User: What surface of its target, an ASCH domain-containing protein, does this nanobody cover?

Target: MTAMLEELRDCVPLTAESTAARFAAQEWTPGGKPRDGVETSWRKDGVRGWIQTFRSGIVRVSFAVWIRDVDESGYFDDVDAVYEEGELALAGFLPEIDNSSFAGHLSEAELTASERDEFIAARKWVLDGRILTAGVVQQDTDLPVMVVVSLEEPAPALT

Starting nanobody: QVQLQESGGGLVQAGGSLRLSCAASGRLSDNTVMGWFRQAPGKEREFVAAIYLSSGKSYDADSVKGRFAISRDNAKNTVYLQMNSLKPEDTAVYYCAAQAFMRRIARPESYNYWGQGTQVTVSS

Expert: It covers a largely acidic patch: a helix bearing V79, D80, Y83, E84 and E87, loops around Y75 and Q138 to T141, and the stretch from R116 to I120. Numbering is sequential along each chain, without an antibody scheme. All structures and binding effects here are computed, and would take experiments to confirm.

User: Say whether the binder swap A106H, in CDR3, raises predicted binding.

Expert: It doesn't; it lowers it sharply. A106 hydrogen-bonds through its backbone to the target's D80, and histidine may be too bulky for that close approach. The variant has no reliable pose, so the starting design stays the working design.

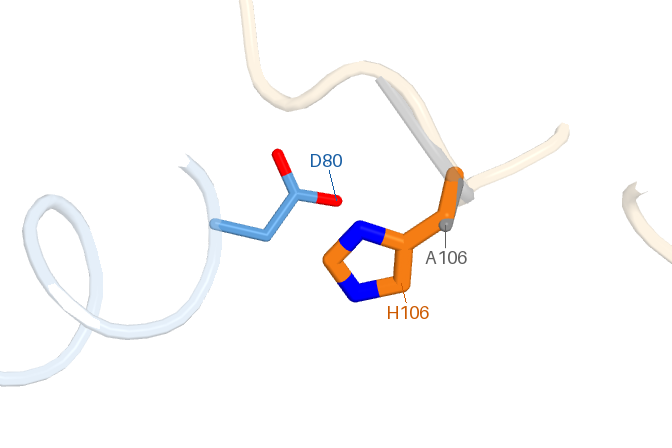
A106H overlaid on the earlier pose near D80, with the old side chain gray, the new one orange and target residues blue. Only one of the repeated predictions is pictured each time, with dashes for its possible hydrogen bonds; the text goes by what most predictions agree on, which may be fewer bonds.

User: Is Y52F in CDR2 with F101G in CDR3 an upgrade or a downgrade?

Expert: A predicted upgrade, and both swaps carry forward. Binder position 52 still rests against the target's T141, and 101 still only grazes D117. The binder's S54 gains a hydrogen bond to D140, while S55 leaves Y75. Shedding bulk may let the loops resettle, but neither swap can be credited alone.

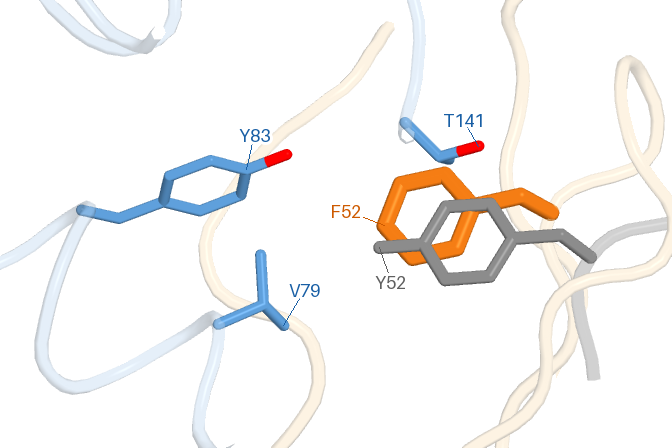
Y52F with target residues V79, Y83 and T141.

User: How does M102Y alter recognition of the target?

Expert: Predicted recognition improves, and Y102 joins the working design. Methionine lies against the target's Q138, whereas tyrosine meets Y83, plausibly a better match of ring against ring.

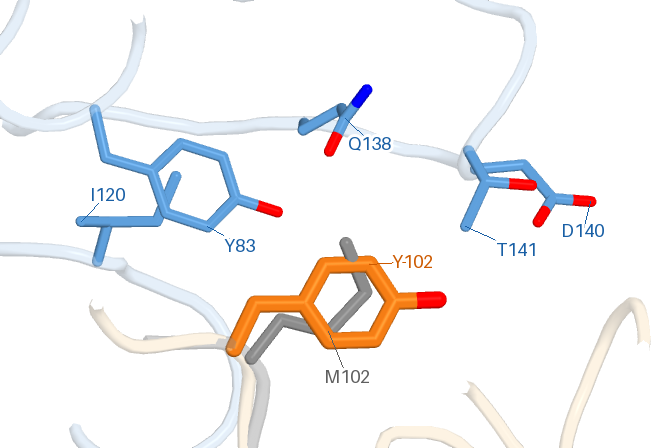
M102Y among target residues Y83, I120, Q138, D140 and T141.

User: Is I105N expected to increase affinity?

Expert: No; a large decrease is expected, so I105 stays. It presses on the target's V79 and hydrogen-bonds through its backbone to D80. Polar asparagine probably suits that greasy contact poorly, though no dependable pose emerges.

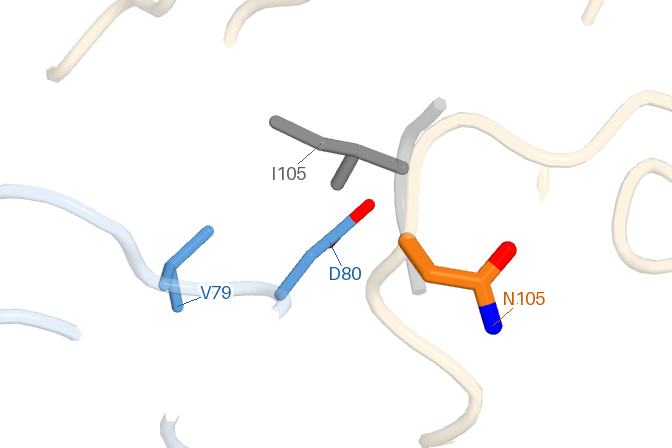
I105N overlaid on the earlier pose beside the target's V79 and D80.

User: Does N31R, in CDR1, push affinity up or down?

Expert: Up, by prediction, and it is kept. Asparagine hydrogen-bonds to the backbone of the target's D117; arginine does that and also reaches the Q138 backbone. Its length seems to bridge the two segments, and its charge may suit the acidic surroundings.

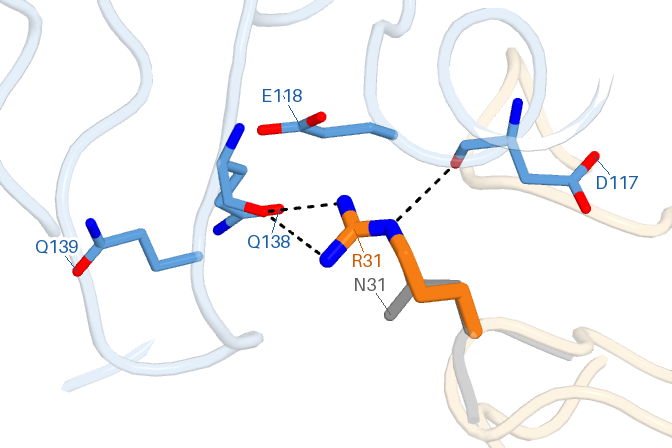
N31R with target residues D117, E118, Q138 and Q139.

User: Does G101L sacrifice binding strength?

Expert: Yes, a great deal of predicted strength, so glycine stays. Glycine only skims the target's D117, while leucine leans on R116. The added contact doesn't explain the loss; the loop may favor glycine's small size or flexibility.

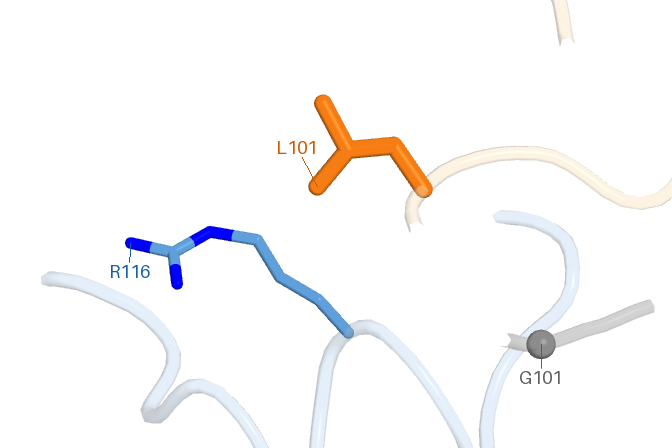
G101L near the target's R116, with the old binder overlaid on the new pose.

User: Say whether I105T raises binding.

Expert: It doesn't; predicted binding falls steeply, with no trustworthy pose, and the swap is dropped. Threonine branches like isoleucine but is smaller and polar, suggesting that branching alone cannot maintain the contact with the target's V79.

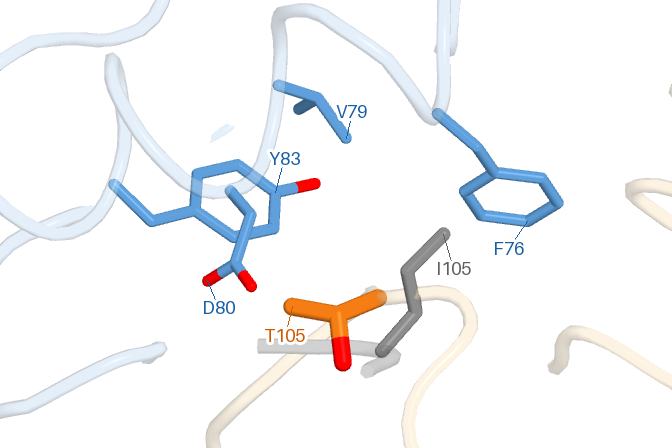
I105T with target residues F76, V79, D80 and Y83.

User: Is Y102I an upgrade or a downgrade?

Expert: A predicted downgrade, so tyrosine remains. Isoleucine still meets the target's Y83, and the binder's A100 gains contact with D117. However, the binder's R31 loses both backbone hydrogen bonds and S55 stops packing against T141, so the cost may lie elsewhere in the interface.

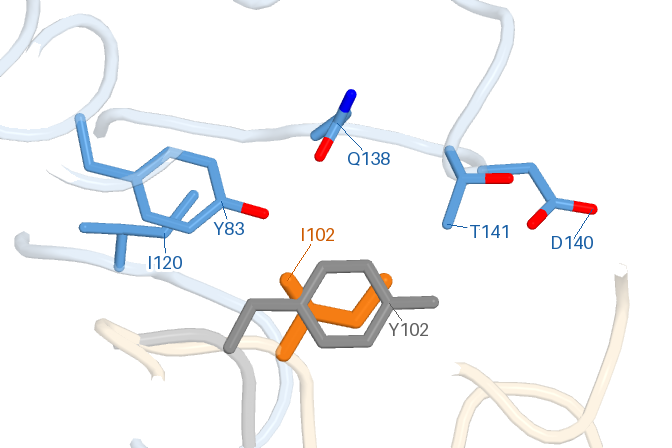
Y102I among target residues Y83, I120, Q138, D140 and T141.

User: How does A100L, in CDR3, alter recognition?

Expert: Modelled recognition is essentially unchanged, and the swap isn't adopted. Both side chains merely brush the target's D117, so the extra bulk apparently finds nothing to grip.

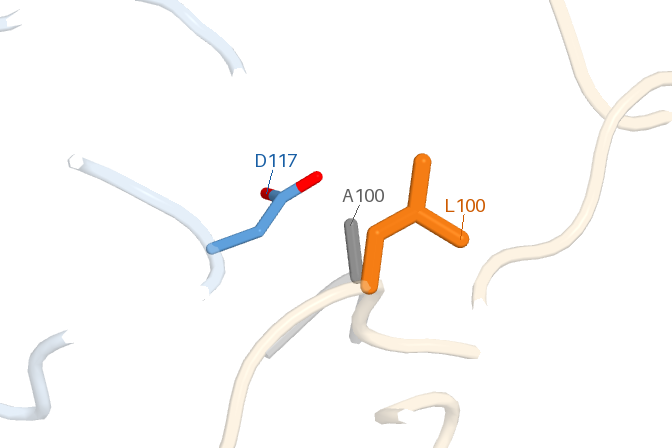
A100L beside the target's D117.

User: Are G101F and R104N together expected to increase affinity?

Expert: No; a large decrease is expected, with no credible pose, and both are discarded. The binder's R104 lies along the target's D80 and E84 and forms a salt bridge with E87, which short, neutral asparagine cannot do. Bulk also returns to 101, so the blame cannot be divided.

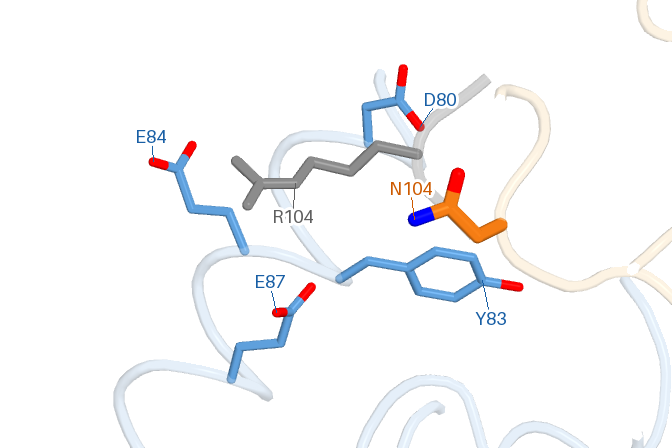
R104N with target residues D80, Y83, E84 and E87.

User: Does Y102A with R103T push affinity up or down?

Expert: Neither direction, the prediction suggests, and the working design stands. Alanine keeps only faint contact with the target's Y83 and I120. Threonine trades arginine's hydrogen bond to the R116 backbone for packing against I120. The binder's R31 loses its Q138 bond but settles against E118 and I120, so gains may offset losses.

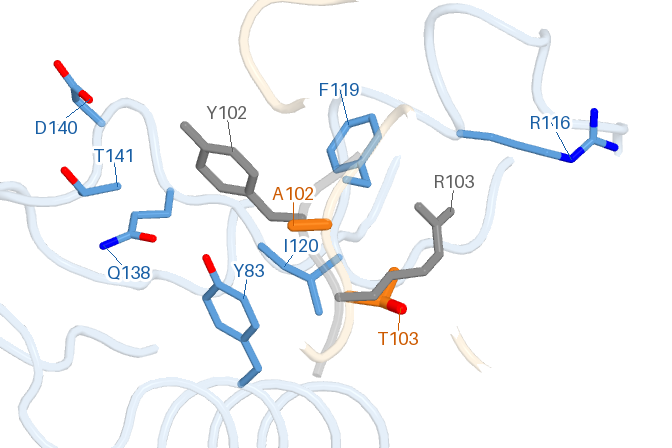
Y102A and R103T amid target residues including Y83, R116, I120 and Q138.

User: Does Y102R sacrifice binding strength?

Expert: Yes, predicted strength drops, so the swap is set aside. Arginine leaves the target's Y83 for a salt bridge with D140, while the binder's R31 shifts a backbone hydrogen bond from D117 to E118. The new charge pair apparently doesn't repay those changes.

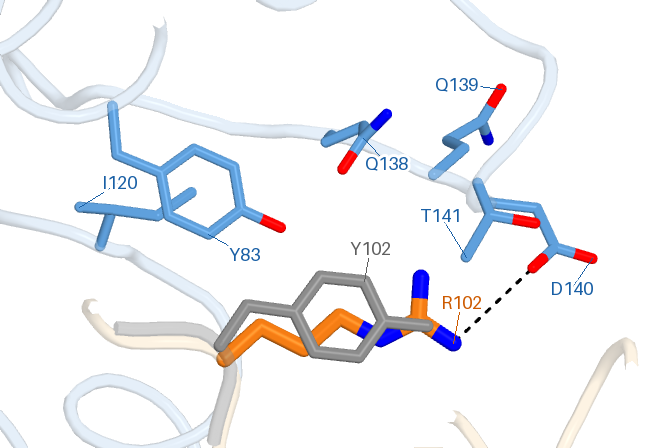
Y102R among target residues including Y83, Q138 and D140.

User: Say whether R103L raises binding.

Expert: It doesn't; it lowers predicted binding, and arginine stays. The hydrogen bond to the target's R116 backbone disappears, and leucine only grazes D80, Y83 and I120. Unlike threonine in the paired swap, it seems to find no firm replacement contact.

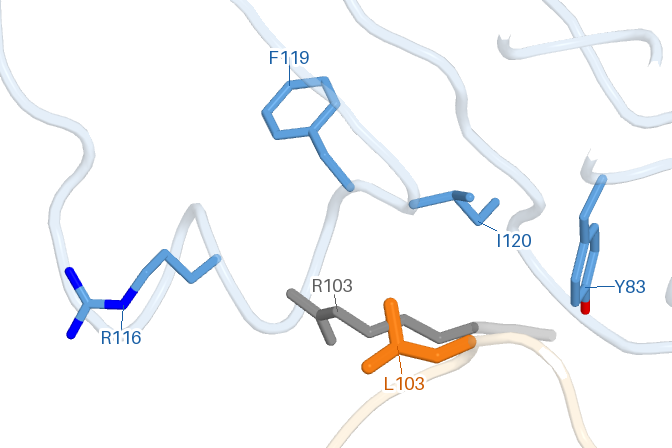
R103L with target residues Y83, R116, F119 and I120.

User: Is R31Q with S55E an upgrade or a downgrade?

Expert: A large predicted downgrade, and neither is kept. Glutamine loses both of arginine's bonds to the target backbone, hardly reaching Q138. Glutamate gives up serine's hydrogen bond and packing with T141 and sits near the like-charged D140 and D142. The pose moves, and either swap could be responsible.

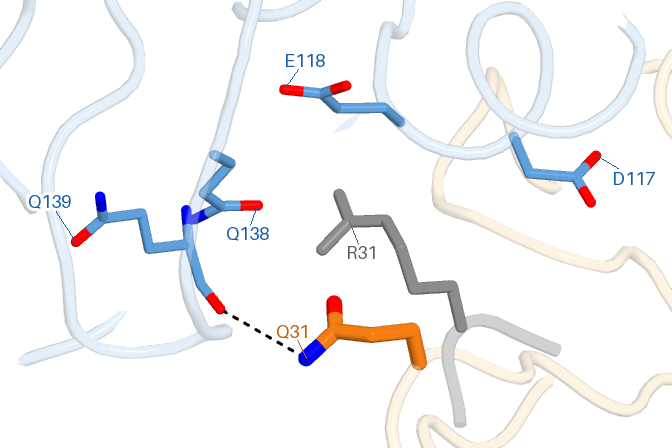
R31Q with target residues D117, E118, Q138 and Q139.

User: How does I105L alter recognition?

Expert: Predicted recognition is about the same, so isoleucine remains. Leucine preserves the contact with the target's V79 and the backbone bond to D80, and also rests on D80, while the binder's Y102 picks up D140. Given the asparagine and threonine results, a sizeable hydrophobic group seems to matter more than its exact shape.

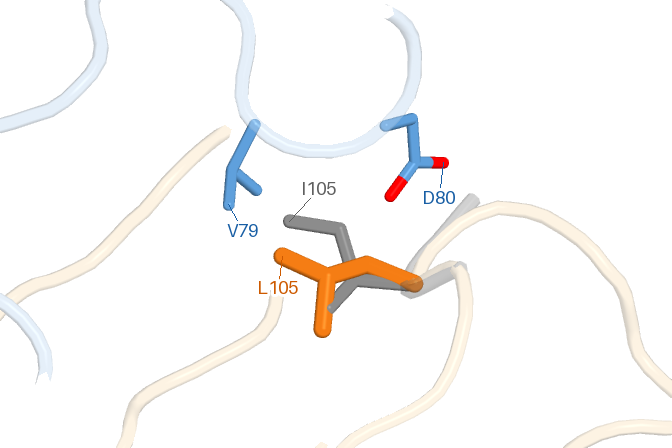
I105L beside the target's V79 and D80.

User: Is S54L expected to increase affinity?

Expert: No; no real change is expected, and serine stays. In the working design, S54 has only marginal contact with the target's D140, as does leucine, so this position appears peripheral.

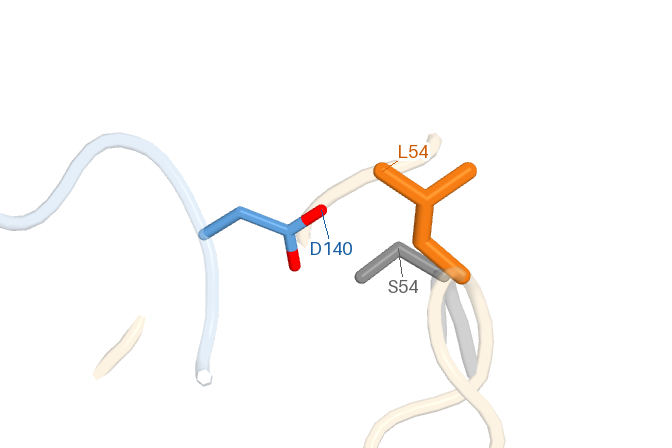
S54L near the target's D140.

User: Does S55D push affinity up or down?

Expert: Neither, as modelled, so it isn't adopted. Aspartate keeps serine's hydrogen bond and packing with the target's T141, and the binder's Y102 gains contact with D140. That may balance placing another negative charge near D140.

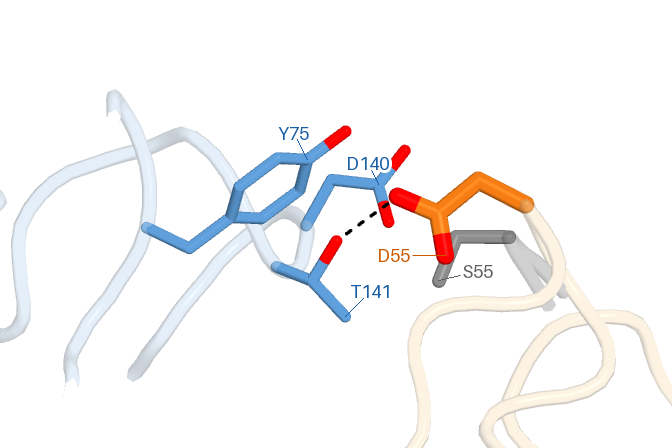
S55D with target residues Y75, D140 and T141.

User: Which design comes out best?

Expert: The one from round five, carrying N31R, Y52F, F101G and M102Y. It is predicted to bind far better than the start, with a confidently modelled interface.

Its sequence is: QVQLQESGGGLVQAGGSLRLSCAASGRLSDRTVMGWFRQAPGKEREFVAAIFLSSGKSYDADSVKGRFAISRDNAKNTVYLQMNSLKPEDTAVYYCAAQAGYRRIARPESYNYWGQGTQVTVSS

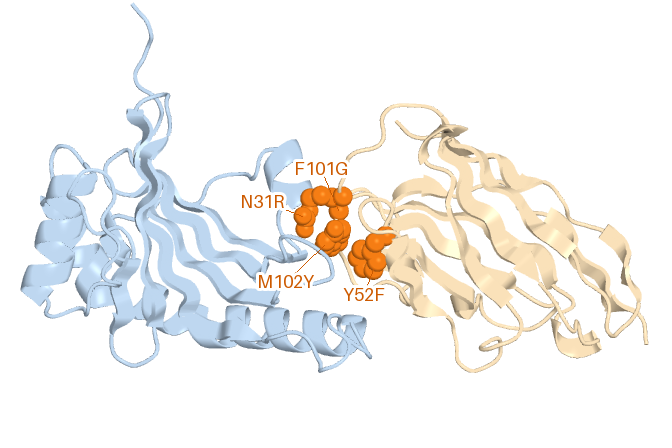
The final complex, with the target pale blue, the binder pale orange and the changed side chains as orange spheres.

User: So what does this target want from a binder?

Expert: The predictions favor a CDR3 fitted closely to the acidic helix. That means a hydrophobic isoleucine or leucine at binder position 105 against the target's V79, a small residue at 106, and both backbones bonding to D80. R104 pairs with E87, though it is never changed alone. Tyrosine is the best single choice tried at 102, against Y83, and glycine is favored at 101.

The binder's R31 and R103 hydrogen-bond to the target backbone. In CDR2, F52, S55 and K57 meet T141, while Y59, left untested, holds the F76 backbone and V79. Positions 54 and 100 accept leucine without benefit.

The predictions argue against polar residues at 105, bulk at 101 or 106, and lone swaps that remove Y102 or R103. Charge alone is a poor guide: a new salt bridge from 102 comes with weaker predicted binding, while aspartate at 55, still holding T141, is tolerated.